# Design review: a minibinder for an ESX-1 secretion-associated protein

The target was an ESX-1 secretion-associated protein from Actinomycetes.

Target sequence: MSSLFTDAAELRAYAEYLRTEAQEFETIRKYVHATACDKAGFTGLLTLLQPGVDVVRALFDETLDFGKSKLEGTASAMEATASSYEAVERAQLAIFNGILK

Starting binder sequence: SEELKRATLRFEKEVVEIISEFTKALKAAESDDEQKDAVNEKESEHIASYREFVKELLDIAGDDPDIQKEIKALKIWVKNNIRFMRVLGKLPPQ

Co-folded model of the target and the binder:
């Protein structure tokens, strides 16, 4: 069998791994939002910290967005490369099959 | 009091700056070691800033019956920030 189909399959498997990792970022985000970003504790003497809690949450969100975007971008590049490999192999098989027919 | 207000806003600015620098360092990190270094550095800075602020609170408002409750809430928030920096520092680097 052609090595280009094997290489494409390996690229797609790695892209799927990257997309699974990117989905874990959303699970972490939910956990961060549920626990670290609660302003309810600062209702008295330290009420002036409440805007800082919002800013810290936004900064943690920014970190997660960056990481997720990089993983998804890499996965998309690998999927595009895999599609190119598959297209080359299909064209070569079509030529080969035309010769035999 | 104005003293308490000033100390609280100074601490807020310090924490925001620490976490902002943490975010920038993670975005620039190219290895697990660079991420680990960023976590260790910013965790140490956050703990030091927290300890200084607690000392200020007790100096300014140590007699206030609500101060211990407020410090407890503050401790929880700081511990959670450190936990999340550690979690984010374990995500894949770029």
């Amino acid at each position: 069998m052609s090595s280009l189909f094997t290489d494409a399959a390996e690229l797609r498997a790695y892209a799927e791994y990257l997309r699974t990792e990117a989905q874990e970022f959303e699970t972490i985000r939910k956990y961060v939002h549920a626990t670290a970003c609660d302003k309810a504790g600062f209702t008295g003497l330290l009420t002036l910290l409440q805007p800082g809690v919002d800013v810290v949450r936004a900064l943690f969100d920014e970190t997660l967005d960056f990481g997720k975007s990089k993983l998804e971008g890499t996965a998309s590049a690998m999927e595009a490369t895999a599609s190119s490999y598959e297209a080359v192999e299909r064209a070569q098989l079509a030529i080969f099959n035309g010769i035999l027919k | 009091s104005e003293e308490l207000k000033r100390a609280t806003l100074r601490f807020e600015k310090e924490v925001v700056e620490i976490i902002s620098e943490f975010t920038k360092a993670l975005k620039a990190a190219e290895s697990d070691d660079e991420q680990k270094d960023a976590v260790n550095e910013k965790e140490s800075e956050h703990i030091a800033s927290y300890r200084e602020f607690v000392k200020e609170l007790l100096d300014i408002a140590g007699d206030d019956p609500d101060i211990q409750k407020e410090i407890k809430a503050l401790k929880i928030w700081v511990k959670n920030n450190i936990r999340f920096m550690r979690v984010l520092g374990k995500l894949p680097p770029q």

All structures and effects on binding described here were computed predictions, not measurements.

## L74W, F84S and P92R

The candidate carrying L74W, F84S and P92R was disfavored by the calculation, leaving the starting design as the current lead. In binder helix 3, Phe84 had covered target Tyr31, Val32, Thr35, Ala36 and Phe60, whereas the small, polar serine reached only Val32 and Phe60. Binder Trp74 shifted from target Phe42 toward Leu45 and Leu49, and the new loop arginine lost proline's contact with target Phe25. Poorer hydrophobic coverage may have been responsible.

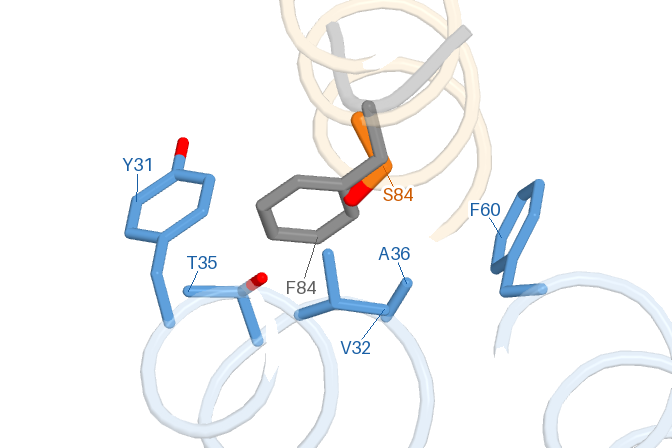
F84S is shown beside target Tyr31, Val32 and Phe60, with the old side chain gray, the new one orange and target residues blue. Throughout, dashed lines are the polar contacts of just the one model drawn; the text counts only contacts that most of the models share.

## E12Q, V16I and Q94L

Together, E12Q, V16I and Q94L left predicted binding about level, and none was kept. In binder helix 1, Gln12 hydrogen-bonded to the backbone of target Leu48 instead of Gly52, while Ile16 met target Val55 as valine had. The binder's terminal Leu94 added target Leu71, without evident benefit.

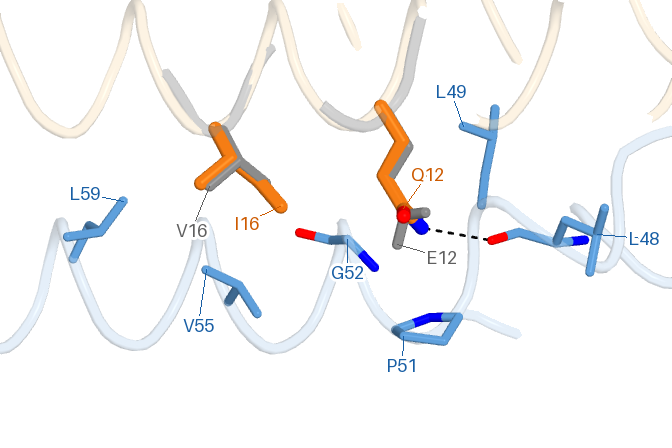
E12Q and V16I appear with target Leu48, Leu49, Gly52 and Val55.

## K27L, E70M and A73L

The modelled interface deteriorated with K27L, E70M and A73L. Binder Leu27 still touched target Phe66 but could not replace lysine's salt bridge to target Glu62. In binder helix 3, Met70 gave up hydrogen bonds to the backbone of target Gly44, Leu45 and Leu46, and Leu73 met Leu46 instead of the target's loop residues Gly41 and Phe42. The lost charge pair was one plausible cause, though no swap was isolated.

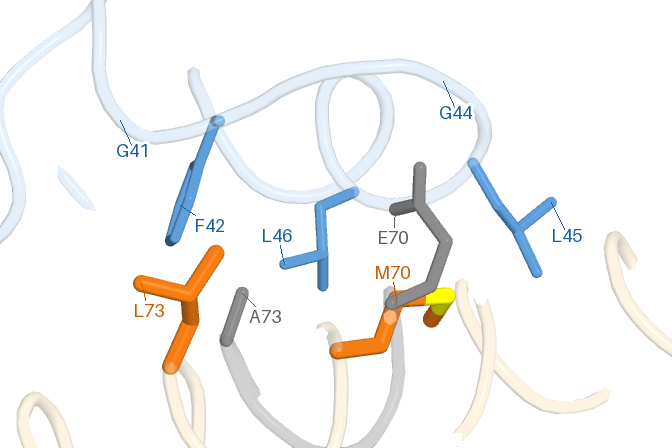
E70M and A73L are drawn near target Gly41, Phe42, Gly44, Leu45 and Leu46.

## F11V, E12V and I19V

The helix 1 swaps F11V, E12V and I19V were predicted to be harmless but were not adopted. Binder Val11 no longer reached target Leu49, and Val12 touched that leucine without glutamate's hydrogen bond. Binder Val19, although shorter than isoleucine, retained target Val56, Leu59 and Phe60, suggesting that either branched side chain suited this nonpolar patch.

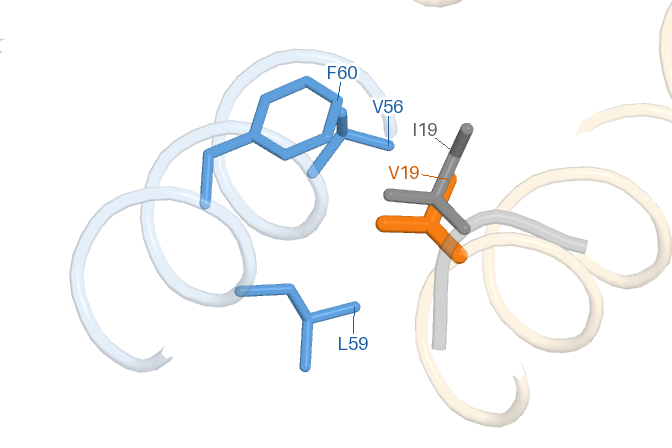
I19V faces target Val56, Leu59 and Phe60.

## E12A and A73N

The calculation barely distinguished the E12A and A73N candidate from the current lead, which stayed in place. Binder Ala12 only grazed target Leu49 and Gly52 and lost the hydrogen bond to the latter. Binder Asn73 formed a new one to the backbone of target Gly41. These changes may have offset each other, or each may have mattered little.

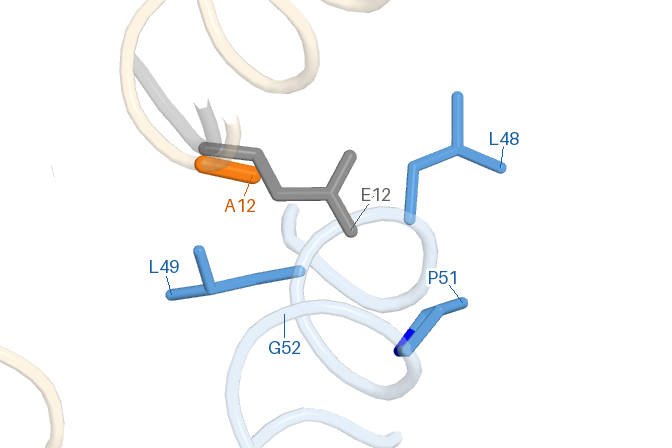
E12A is shown with target Leu48, Leu49, Pro51 and Gly52.

## K5L and L91I

Neither a predicted gain nor a loss came from K5L and L91I, and both were set aside. Binder Leu5 lay against target Leu48, presumably doing the job of lysine's hydrocarbon stem. In the binder's terminal loop, Ile91 kept target Phe25 and added Gly67.

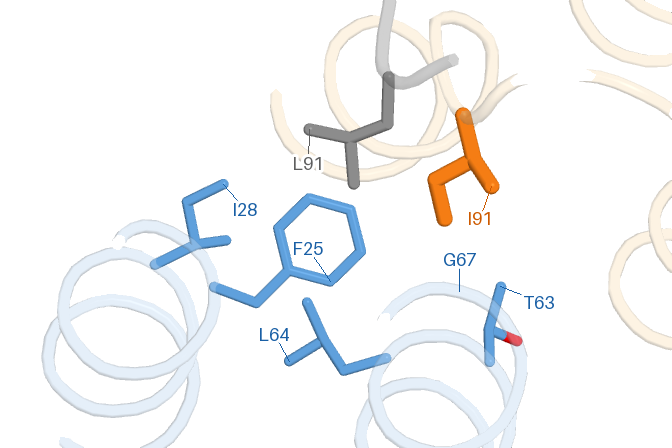
L91I appears near target Phe25, Ile28 and Gly67.

## E12V, L74I and L91F

Predicted binding was essentially unchanged by E12V, L74I and L91F, so the current lead stood. Binder Val12 again lacked the backbone hydrogen bond, and Ile74 exchanged target Phe42 for Leu49 while holding Leu46. The larger binder Phe91 spanned target Phe25 and Ile28. Positions 74 and 91 seemed to accept some reshaping of their hydrophobic side chains.

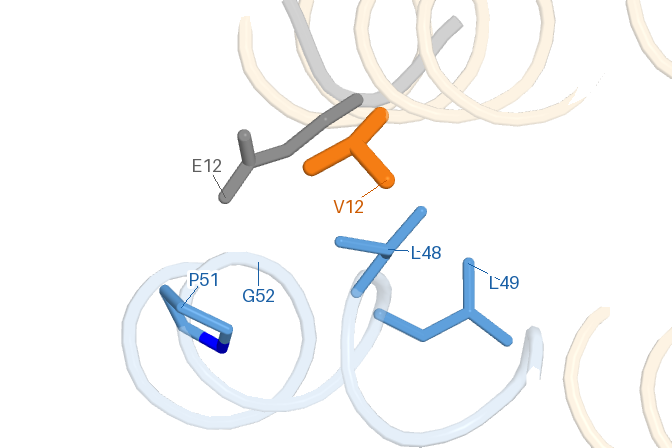
E12V is drawn beside target Leu49 and Gly52.

## L9F, L74T and M85A

Combining L9F, L74T and M85A was predicted to weaken binding. Binder Phe9 preserved the contact with target Leu48, but Thr74 left target Phe42 and Leu46 and only brushed Leu49. Binder Ala85 fell short of target Phe60, which methionine had reached. The removal of nonpolar bulk from helix 3 was the likeliest explanation.

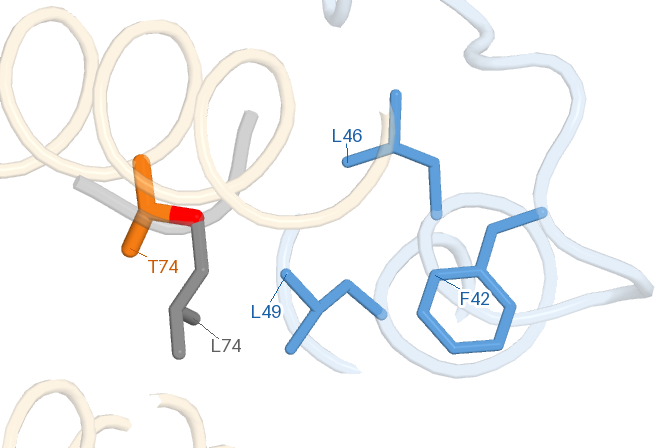
L74T is shown with target Phe42, Leu46 and Leu49.

## V15D, E70I and F84Y

A large predicted loss followed V15D, E70I and F84Y. The candidate could not be placed reliably on the target, so its new contacts were unknown. Binder Val15 had lain at the edge of target Val56, where a charge might be costly to bury. Binder Ile70 could not reproduce glutamate's hydrogen bonds, and Tyr84 added a hydroxyl to a ring that had faced a largely nonpolar patch. Any of these could have contributed.

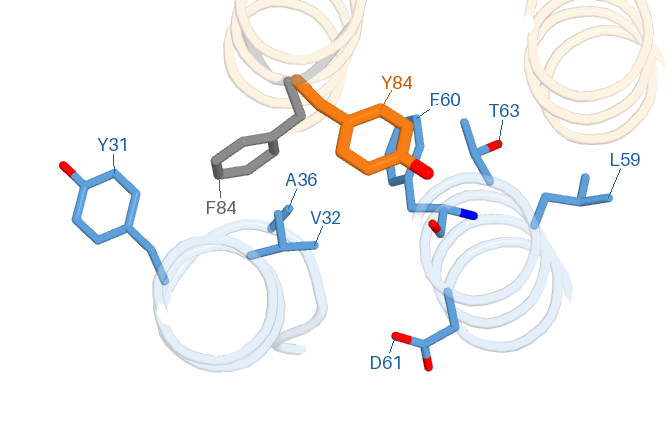
F84Y is overlaid on the earlier design's pose near target Tyr31, Val32, Ala36 and Phe60.

## L9T, F53L and A73G

The L9T, F53L and A73G candidate was computed to be roughly neutral and was not retained. Binder Thr9 let go of target Leu48, Leu53 in binder helix 2 lost target Leu46, and binder Gly73 scarcely met target Phe42. The original contacts therefore looked dispensable.

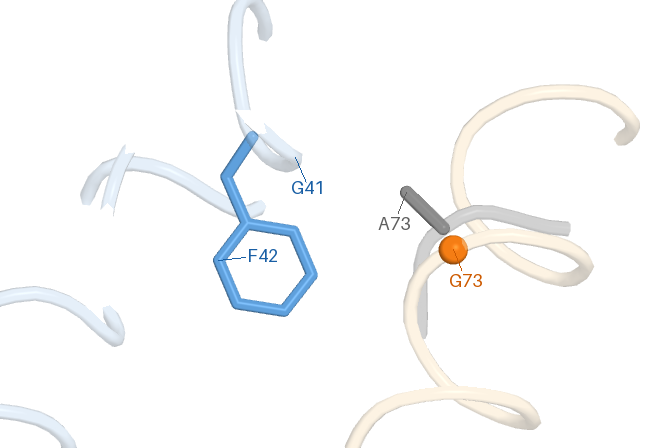
A73G appears next to target Gly41 and Phe42.

## L9F and V15A

With L9F and V15A, the modelled interface held steady, and the current lead remained. This time binder Phe9 made no lasting contact with target Leu48, again suggesting a peripheral position. Binder Ala15, small and uncharged, skimmed target Val56 as valine had.

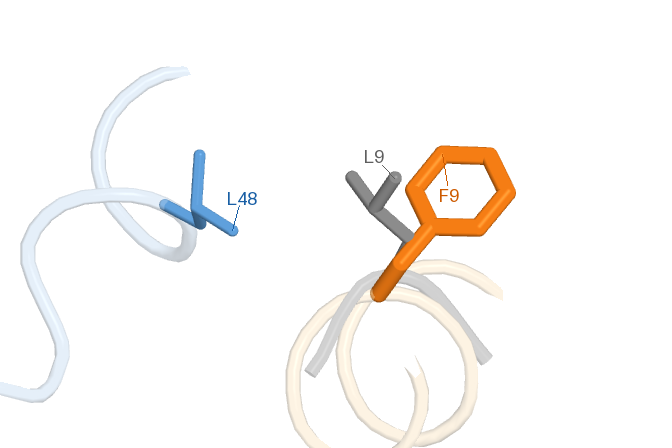
L9F is drawn with target Leu48.

## L4D, F53I and Q94K

The calculation strongly disfavored L4D, F53I and Q94K, and no dependable bound arrangement emerged. Previously, binder Leu4 had touched target Leu45, binder Phe53 target Leu46, and binder Gln94 target Lys70. An aspartate facing a leucine and a lysine facing another lysine were both plausible liabilities, but no new contacts were available to support either.

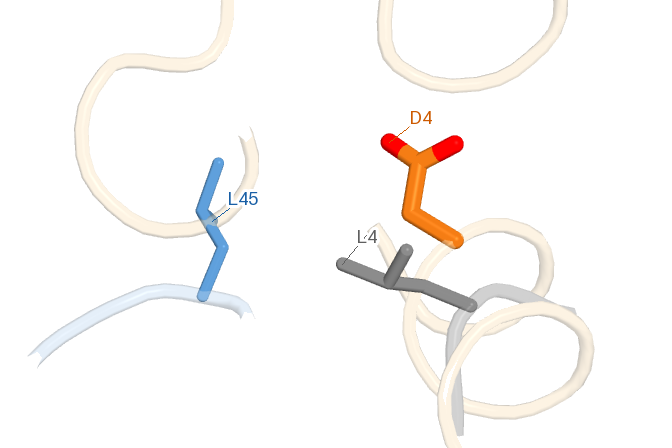
L4D is superimposed on the earlier design's pose beside target Leu45.

## E70D and F84V

The pair E70D and F84V was predicted to strengthen binding, and this candidate became the current lead. Binder Asp70 kept only target Leu46, shedding glutamate's backbone hydrogen bonds. Binder Val84 retained target Tyr31, Val32 and Phe60 but released Thr35 and Ala36.

These reduced contacts did not explain the gain. Elsewhere, however, binder Trp77 acquired a hydrogen bond to the backbone of target Ala36, binder Phe22 reached target Phe60, and binder Thr8 met target Leu45. The smaller side chains may have let the helices settle more favorably, though neither swap could be credited alone.

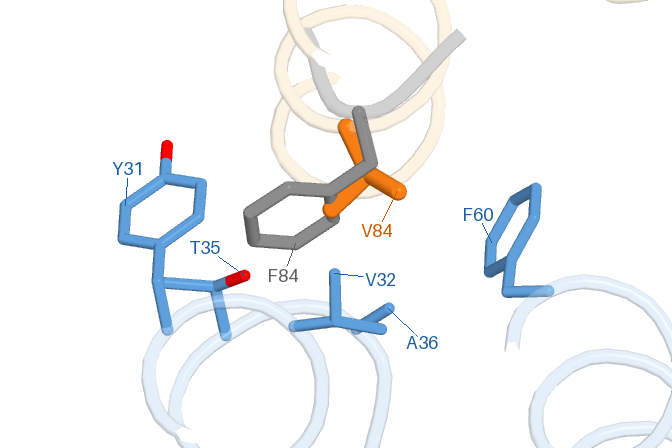
F84V is shown with target Tyr31, Val32, Thr35, Ala36 and Phe60.

## K5E, W77M and N80L

Adding K5E, W77M and N80L to the current lead was predicted to be harmful. Binder Trp77 had rested against target Ala36, Phe42 and Val53; methionine only grazed the latter two and lost the hydrogen bond to Ala36. Binder Leu80 moved from target Thr35 to Tyr31 and Val32, while binder Glu5 added target Leu45. Losing the indole, which offered both a broad surface and a hydrogen-bond donor, probably contributed.

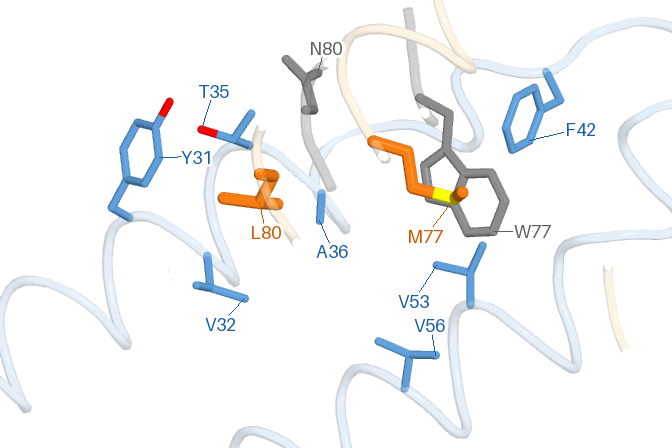
W77M and N80L appear with target Tyr31, Val32, Ala36, Phe42 and Val53.

## K27R, V84I and L88I

The swaps K27R, V84I and L88I produced a predicted loss. Binder Arg27 kept the positive charge but not the salt bridge to target Glu62. Binder Ile84 had the same partners as valine, whereas Ile88 held target Phe60 and Leu64 but lost Thr63. Side-chain shape, beyond charge or hydrophobicity, may have mattered at binder positions 27 and 88.

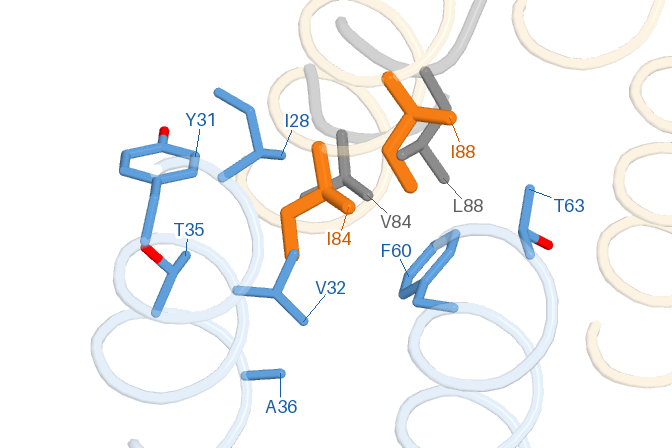
V84I and L88I are drawn near target Tyr31, Val32, Phe60 and Thr63.

## E12R, A73V and V87I

The modelled interface improved with E12R, A73V and V87I, and all three joined the current lead. Binder Arg12 stayed against target Leu49 and Gly52 while its hydrogen bond moved to the backbone of target Leu48. Binder Val73 spanned target Gly41, Phe42 and Leu46, where alanine had met only Phe42. Binder Ile87 traded target Ile28 for Tyr31. Better filling beside the target loop was a reasonable explanation, but the swaps were not tested separately.

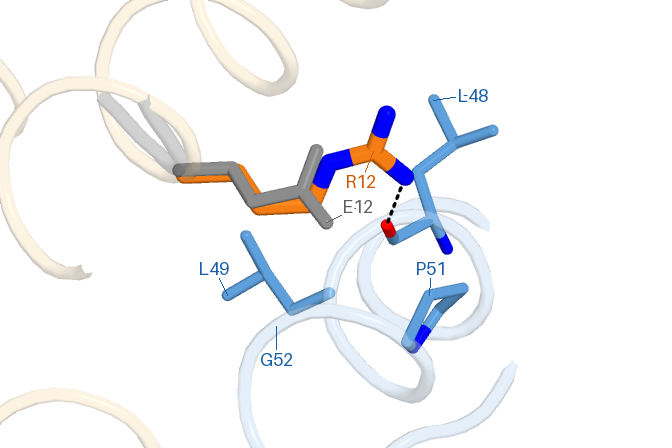
E12R is shown beside target Leu48, Leu49, Pro51 and Gly52.

## W77I and L91I

The W77I and L91I candidate was predicted to bind far more weakly. Binder Ile77 retained only target Phe42, losing Val53, Ala36 and the backbone hydrogen bond. Binder Ile91 kept target Phe25 and exchanged Ile28 for Gly67. Because L91I had been tolerated in an earlier candidate, removing the tryptophan was the more likely cause.

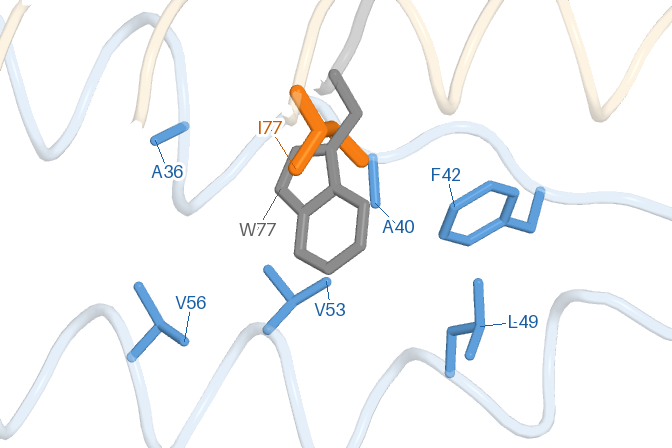
W77I appears among target Ala36, Phe42 and Val53.

## R12K, V84S and L88A

Introducing R12K, V84S and L88A was disfavored by the calculation. Binder Lys12 lost the hydrogen bond to target Leu48, and binder Ser84 set a polar group against target Val32 and Phe60. Binder Ala88 withdrew from target Phe60 and Leu64 and hardly reached Thr63. Since position 12 had tolerated varied replacements, thinner hydrophobic coverage from helix 3 seemed the better explanation.

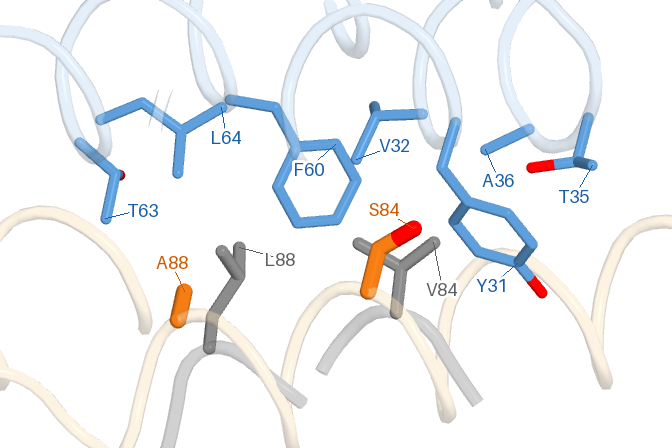
V84S and L88A are drawn with target Val32, Phe60, Thr63 and Leu64.

## F11W, L26E and D70T

Little predicted change accompanied F11W, L26E and D70T, and they were not carried forward. Binder Trp11 maintained the contact with target Leu49, and binder Thr70 met target Leu46 as aspartate had, suggesting that a negative charge was unnecessary there. Binder Glu26 largely lost leucine's contact with target Thr63, at no apparent cost.

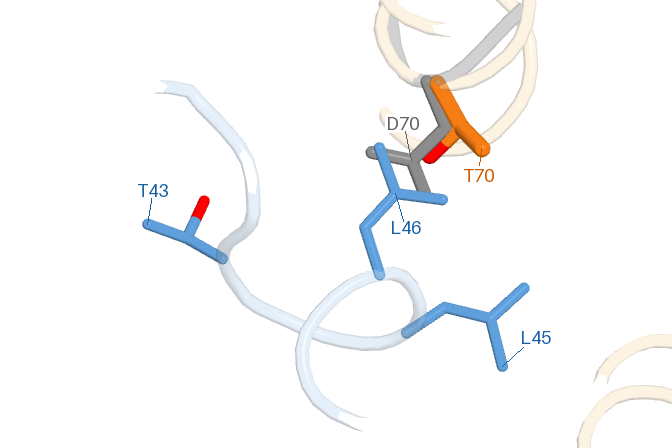
D70T is shown near target Thr43, Leu45 and Leu46.

## The design with E12R, E70D, A73V, F84V and V87I

The best design overall carried E12R, E70D, A73V, F84V and V87I. It showed a large predicted gain over the start, and its interface was modelled with confidence.

Final binder sequence: SEELKRATLRFRKEVVEIISEFTKALKAAESDDEQKDAVNEKESEHIASYREFVKELLDIAGDDPDIQKDIKVLKIWVKNNIRVMRILGKLPPQ

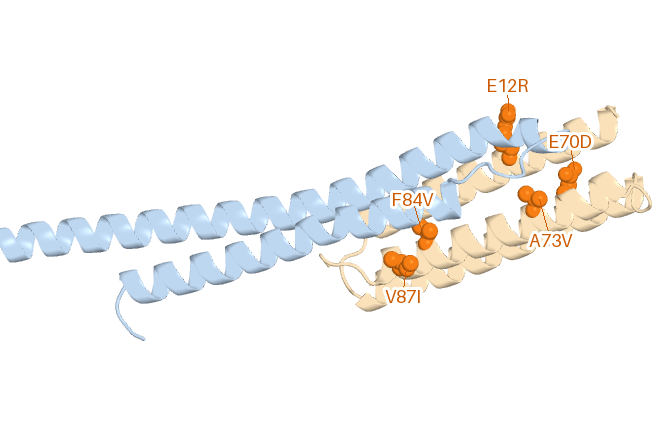
The whole final complex is shown with the target pale blue, the binder pale orange and side chains that differ from the start as orange spheres.

## What the predictions favored

The predictions favored a mostly hydrophobic face on binder helices 1 and 3, although the grouped swaps left each position's role an inference. The strongest case was for binder Trp77, which combined contact with target Phe42 and Val53 with a hydrogen bond to the backbone of target Ala36. Binder Ile19, Phe22, Val84, Met85 and Leu88 surrounded target Phe60. The favored binder also had a compact valine at 73, an aliphatic residue at 74, a short side chain at 70, Ile87 against target Tyr31, and Lys27 paired with target Glu62. Binder Arg12 belonged to a favored candidate, but that position was permissive, as were 9, 11 and 91.

The calculations argued against replacing binder Trp77 or Lys27, cutting Met85 or Leu88 back to alanine, or placing small polar residues at 74 or 84. Candidates with aspartate at binder position 4 or 15, near nonpolar target residues, were among the most strongly disfavored, so uncharged, nonpolar side chains looked safer at both.